Designing a minibinder against a periplasmic heavy metal sensor

The target is a periplasmic heavy metal sensor from Mesorhizobium.

Target sequence: MPLIAFRENVDERRFRRLARLLQGIQTDMERESAELRRSAERMTESAAFSLAAMENGDNPERMAAKIDTLTRNLAMNRMRQVSLQQQLSILDRTRARLSRILPSHRA

Starting binder sequence: MSSLEELKELKEELKEFARDRLAPLRLYNPDSLDEWEAQIDEIMEILGEMIRLYFAMLRNDDDGDDDEEEDEAEEELERLRRR

All structures and binding changes described here are computed predictions, not lab measurements.

1. The first variant combines E6P in the binder's first helix with M57A in its second. The starting design has no reliable placement on the target, so neither old residue has contacts to report. Against the target, this form is predicted to perform worse, and the starting design remains the parent sequence. The variant cannot be placed either, so contacts offer no explanation, although proline may disturb the helix.

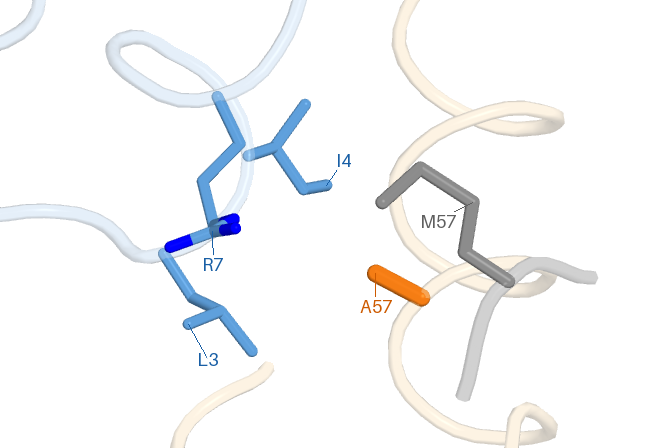
M57A near target L3, I4 and R7, with the old side chain in gray, the new one in orange and target residues in blue. Throughout, dashed lines are the polar contacts of just the one model drawn; the text counts only contacts that most of the models share.

2. Next come P24E in helix 1 and I43V in helix 2, again with no dependable earlier contacts. Should they be adopted, the target is expected to be held more tightly, so both enter the parent sequence. The binder now has a defined position: its E24 hydrogen-bonds to target S83 and Q87, and its V43 nestles against target L18, L21 and L22. Removing proline may steady the helix while valine fits the leucine patch, but their contributions cannot be separated.

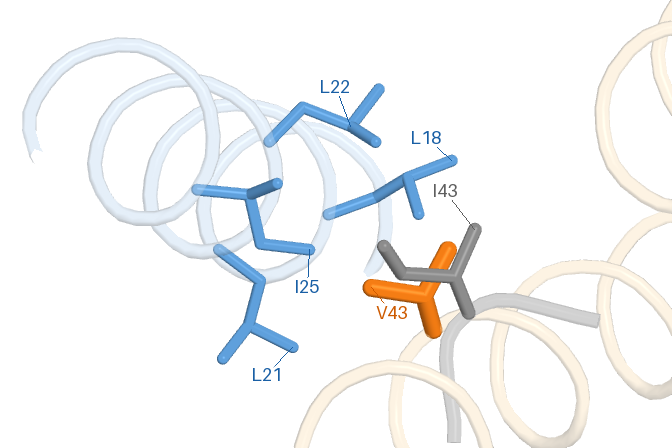
I43V beside target L18, L21, L22 and I25.

3. R21N and Y28S both alter helix 1. Binder R21 lies against target M29 and Q87 and forms a salt bridge with target E32, while binder Y28 rests on target R80. The prediction is for a much worse binder, and the pair is dropped. No reliable binding position remains, plausibly because the short replacements give up both a charge pair and considerable packing surface.

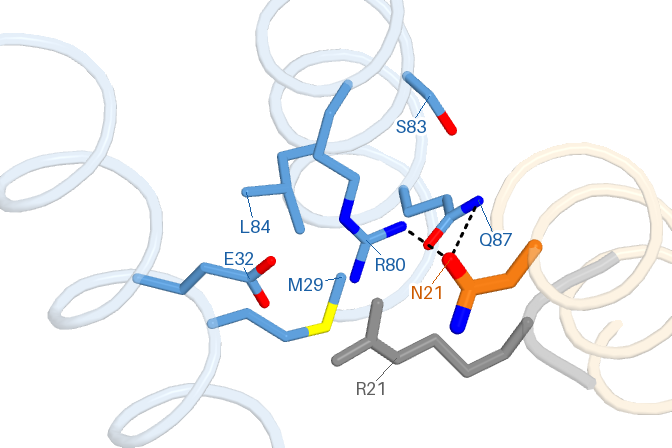
R21N with target M29, E32, Q87 and their neighbors.

4. R21L is paired with I46W in helix 2. Binder R21 touches target M29, E32 and Q87, and binder I46 leans on target R14 and R17. With these substitutions, predicted binding weakens sharply, and the parent sequence stands. The complex becomes too uncertain to assign contacts. Leucine cannot form a salt bridge and tryptophan may be too bulky, so either could be responsible.

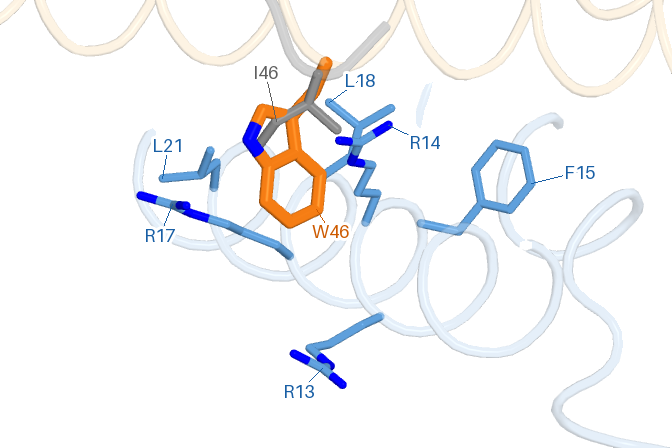
I46W among target R14, R17, L18 and nearby residues.

5. R21Y replaces the same arginine, the partner of target E32, while D61T changes a helix 2 residue with no consistent target contact. This form is predicted to perform far worse than the parent sequence and is set aside. It finds no dependable position on the target. Losing the arginine is the likelier cause, though D61T could affect the binder's own fold.

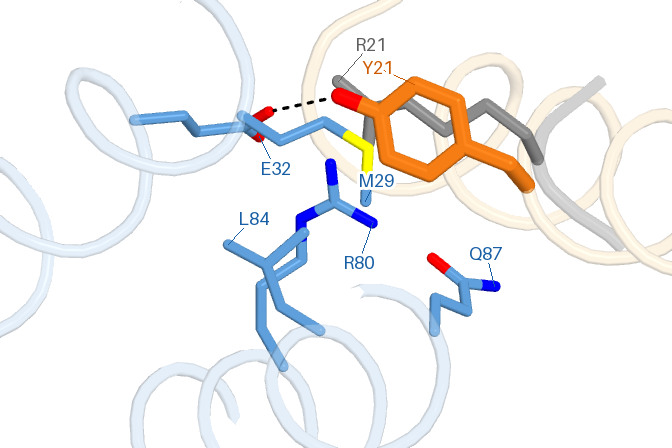
R21Y facing target M29, E32, R80, L84 and Q87.

6. L53Y and Y54E are neighbors in helix 2, where binder L53 contacts target R14 and binder Y54 only grazes target D11. With the pair adopted, the target is expected to be held more tightly, and both are carried forward. The new Y53 lies against target R7, V10 and D11. The new E54 forms a salt bridge with target R7 but sits near the similarly charged target D11. Elsewhere, binder Y28 gains target M76, binder M50 gains target L18, and binder E6 loses a salt bridge to target R100. The added packing and new charge pair may outweigh those costs.

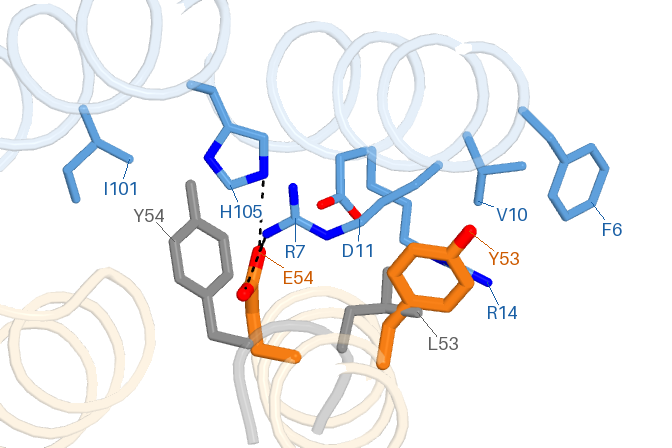
L53Y and Y54E with target residues including R7, V10, D11 and R14.

7. R21M and I46Y change the binder arginine that meets target M29 and E32 and the isoleucine that meets target R14 and R17. The computed verdict is a far poorer binder, so neither is kept. Binder M21 touches target Q87, while binder Y46 contacts target R14, R17 and L18 and hydrogen-bonds to the R14 backbone. Binder L14 and W36 pick up target L22 and D28, respectively. These gains apparently cannot offset losing the salt bridge to target E32, along with the links from binder E24, V43 and E49 to target Q87, L18 and R14, respectively.

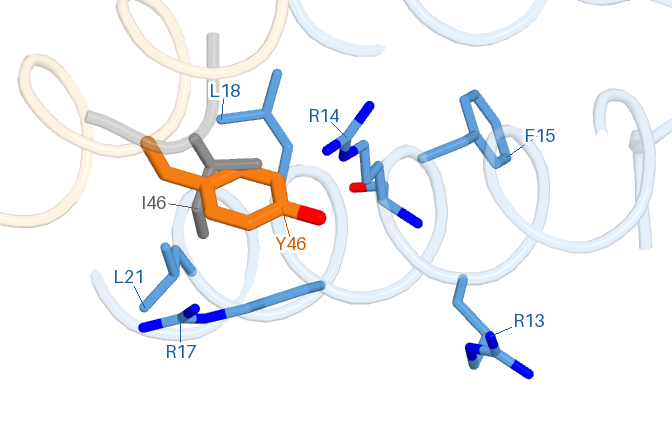
I46Y alongside target R14, R17, L18 and surrounding residues.

8. E42V is a single substitution in helix 2, where the glutamate lies against target L21. With E42V, predicted binding improves, and it joins the parent sequence. The valine only brushes target R17 and L21, so added contact does not explain the gain. Removing a charge beside a hydrophobic patch may help, but that is tentative.

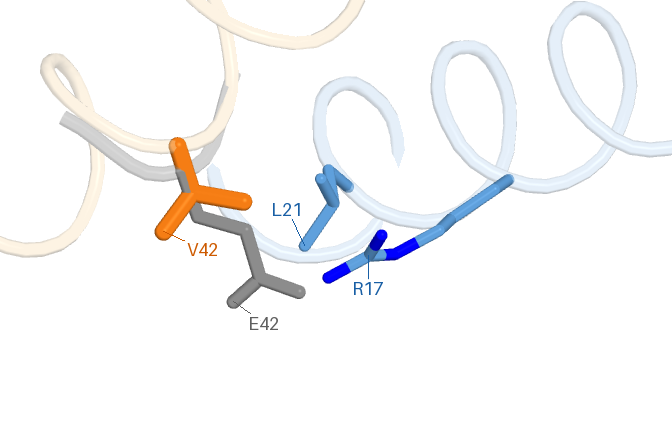
E42V next to target R17 and L21.

9. E6D, L10H and E54H come together. In helix 1, binder E6 touches target I101 and binder L10 sits against target T94, R97 and L98; in helix 2, binder E54 is near target D11. This form is predicted to perform far worse than the parent sequence and is discarded. It has no trustworthy bound arrangement. Putting a polar histidine in place of a well-packed leucine is a reasonable suspect, though that change is not isolated.

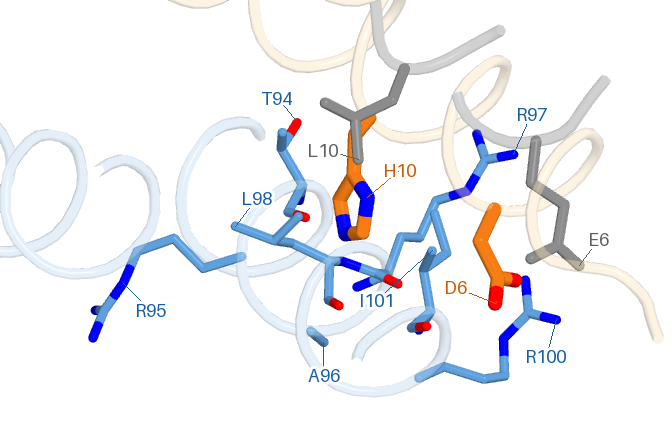
L10H and E6D overlaid on the parent's pose, near target T94, R97, L98 and I101.

10. M50I replaces a helix 2 methionine that reaches target R14, F15 and L18. Should it be adopted, the target is expected to be held about equally tightly, and the parent sequence is unchanged. The isoleucine keeps only target R14, while binder L47 now meets target L18. That neighbor may compensate for the shorter side chain.

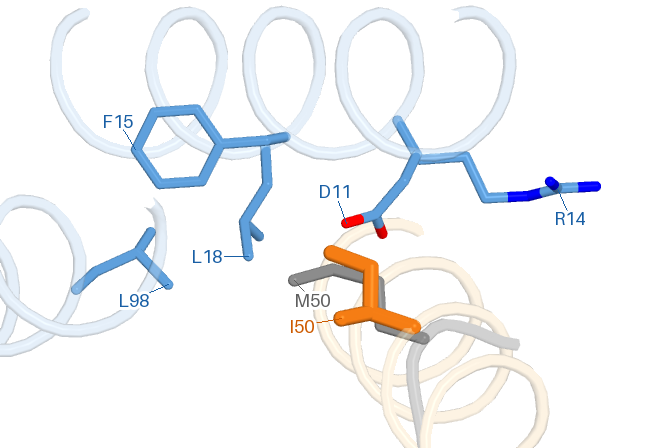
M50I with target D11, R14, F15, L18 and L98.

11. I40M, I46V and E54H all fall in helix 2. Binder I40 has no persistent target contact, I46 rests on target R14 and R17, and E54 lies near target D11. The prediction points to a worse binder, and none is retained. Binder M40 skims target I25, and H54 lightly touches target D11 and F15. Binder V46 contacts target R17 and L18 but not R14, and binder L10 loses target R97. The lost packing may cost more than relieving the charge repulsion gains.

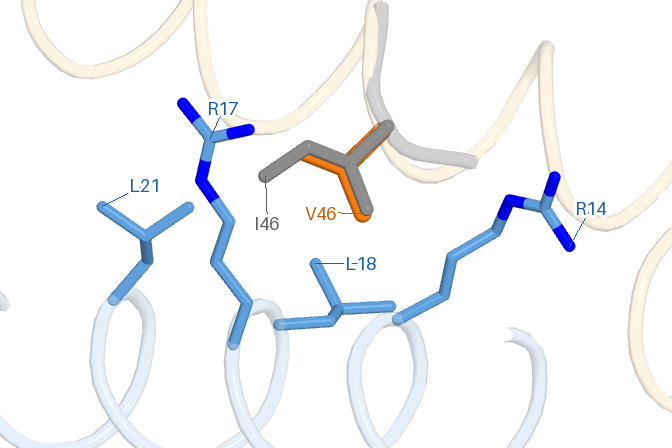
I46V beside target R14, R17, L18 and L21.

12. L27K puts a charge at a helix 1 position whose leucine makes no regular contact with the target. With L27K, predicted binding holds roughly steady, and the parent sequence keeps its leucine. The lysine does not engage the target either, which probably explains the tolerance.

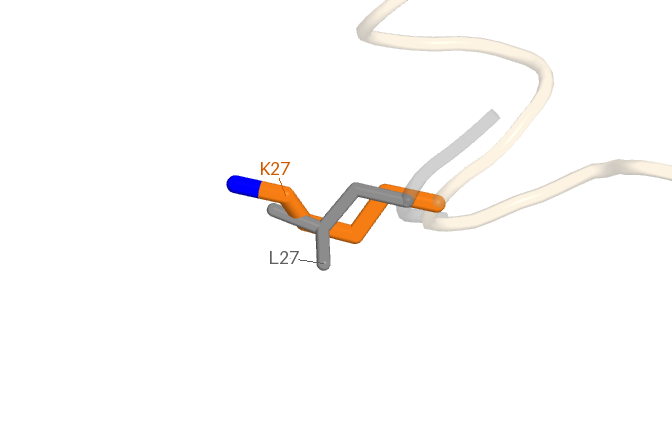
L27K, with no target residue close enough to be drawn.

13. E6R, F17S and R21Y run along helix 1. Binder E6 touches target I101, F17 sits among target I25, M29, Q87 and L91, and R21 meets target M29 and E32. Against the target, this form is predicted to do far worse, and it is dropped. Its placement becomes unreliable. Serine cannot fill the phenylalanine's largely hydrophobic site and tyrosine lacks the arginine's charge, so several losses may add up.

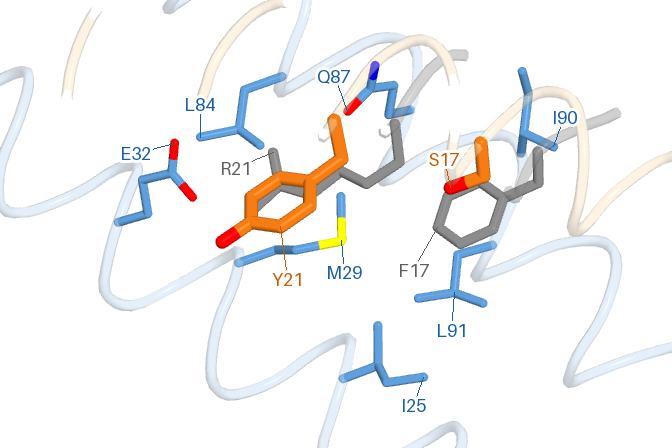
F17S and R21Y superimposed on the parent's pose, near target I25, M29, E32, Q87 and L91.

14. This variant combines E13V in helix 1 with E35N and M50I in helix 2. Binder E13 packs and forms a salt bridge with target R97, E35 has no stable target contact, and M50 touches target R14, F15 and L18. With all three adopted, the target is expected to be held more tightly, making this the parent sequence. Binder V13 grazes target I90 and T94, N35 remains unengaged, and I50 contacts target R14 and F15. Binder E6 now pairs with target R97, and binder L7 gains target F15. Since M50I alone is about neutral, the benefit probably involves the other substitutions or the combination.

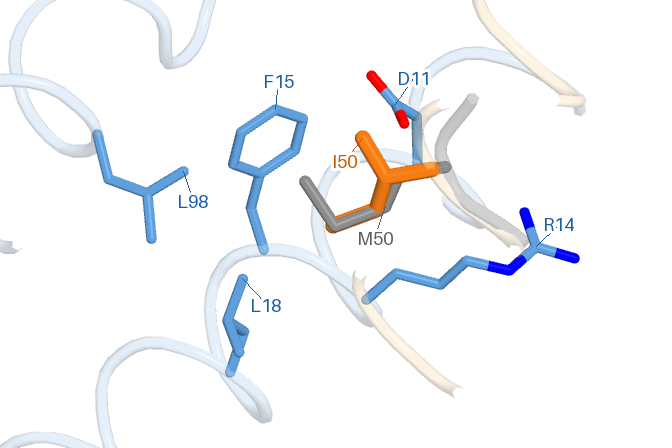
M50I amid target D11, R14, F15, L18 and L98.

15. L10I, V42E and E49Q span both helices. Binder L10 contacts target T94, R97 and L98, V42 contacts target L21, and E49 lies against target R14 in a salt bridge. The computed verdict is a roughly neutral change, so the parent sequence stays. Binder I10 keeps the leucine's partners, E42 adds a salt bridge to target R17, and Q49 holds target R14 through packing and a hydrogen bond. Binder Q39 also gains target I25. Reversing E42V has no evident net cost here, perhaps because these new interactions compensate.

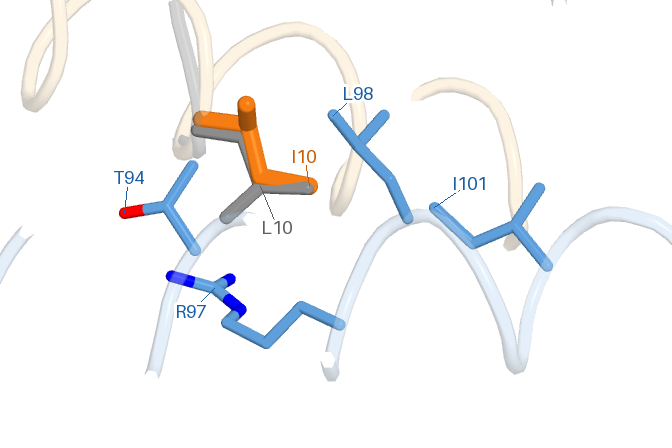
L10I against target T94, R97, L98 and I101.

16. E6Q, Y28S and I46V are made together. Binder E6 pairs with target R97 and touches target I101, Y28 covers target M76 and R80, and I46 meets target R14 and R17. With these substitutions, predicted binding weakens greatly, and none is kept. Binder Q6 retains target I101 without the salt bridge, and S28 scarcely reaches target R80. Binder V46 again trades target R14 for L18, while binder V43 loses target L18. Losses spread across the interface plausibly account for the large drop.

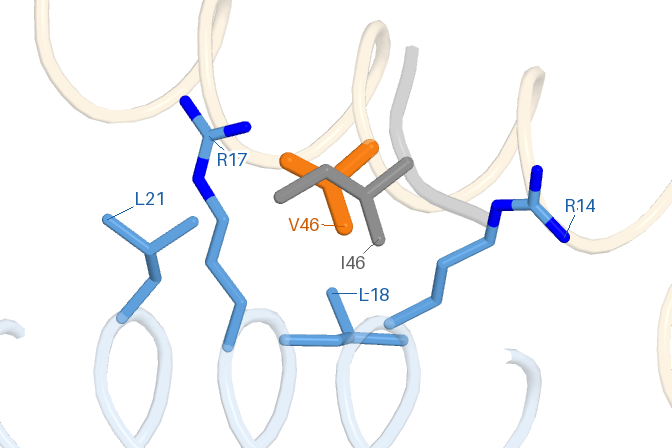
I46V with target R14, R17, L18 and L21 around it.

17. L10Q and R21W replace the helix 1 leucine that rests on target T94, R97 and L98 and the arginine that meets target M29 and E32. This form is predicted to perform far worse than the parent sequence and is rejected. No bound position can be assigned with confidence. Glutamine probably suits the leucine's site poorly and tryptophan cannot pair with the target's charge, but either could dominate.

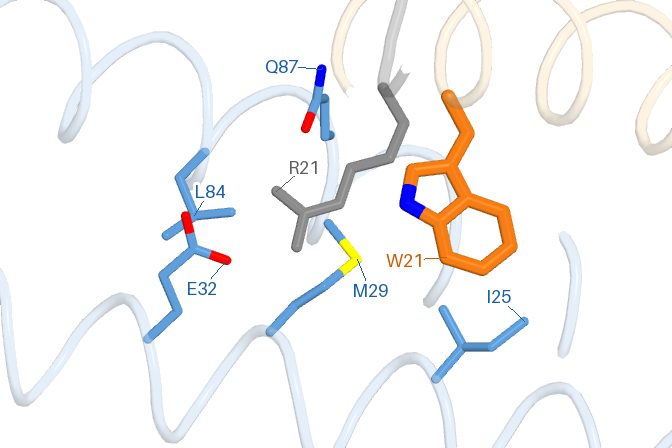
R21W laid onto the parent's pose, near target I25, M29, E32, L84 and Q87.

The best design overall is variant 14, which carries E13V, P24E, E35N, E42V, I43V, M50I, L53Y and Y54E. It is predicted to bind far better than the starting design, with a confidently modelled interface.

Final binder sequence: MSSLEELKELKEVLKEFARDRLAELRLYNPDSLDNWEAQIDVVMEILGEIIRYEFAMLRNDDDGDDDEEEDEAEEELERLRRR

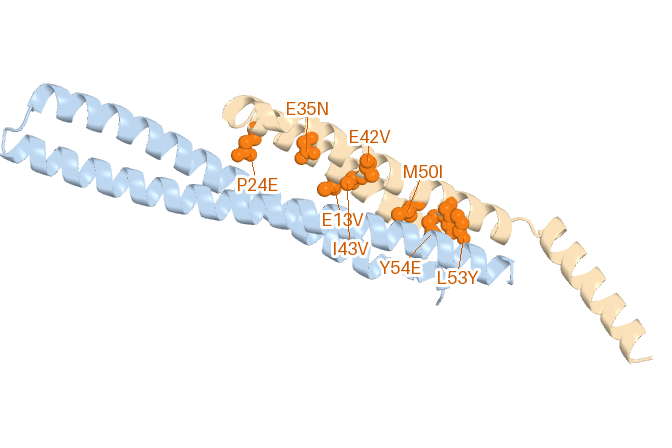
The final complex, with the target in pale blue, the binder in pale orange and side chains that differ from the start as orange spheres.

The predictions favor a binder whose two helices combine hydrophobic packing with well-placed polar partners. On helix 1, that means an aliphatic residue at position 10 against target T94, R97 and L98, and phenylalanine at 17 against target M29, Q87, I90 and L91. It also means arginine at 21 for target E32, glutamate at 24 for target S83 and Q87, and tyrosine at 28 over target M76 and R80. Binder glutamates at 6 and 9 complement target R97.

On helix 2, the predictions favor valine at 43 on the target's L18, L21 and L22 patch, with binder V42 and L47 alongside. Isoleucines at 46 and 50 flank target R14, which also takes a polar partner at binder position 49, while tyrosine at 53 covers target R7 and D11. Binder E54 stays near the like charge of target D11, so it may not be ideal.

The changes to avoid are replacing binder R21, putting polar residues at 10, shrinking 17 or 28 to serine, and moving 46 to an aromatic residue or valine. Every variant with one of these is predicted to bind worse, although each also carries other substitutions, so the case against any single change remains an inference.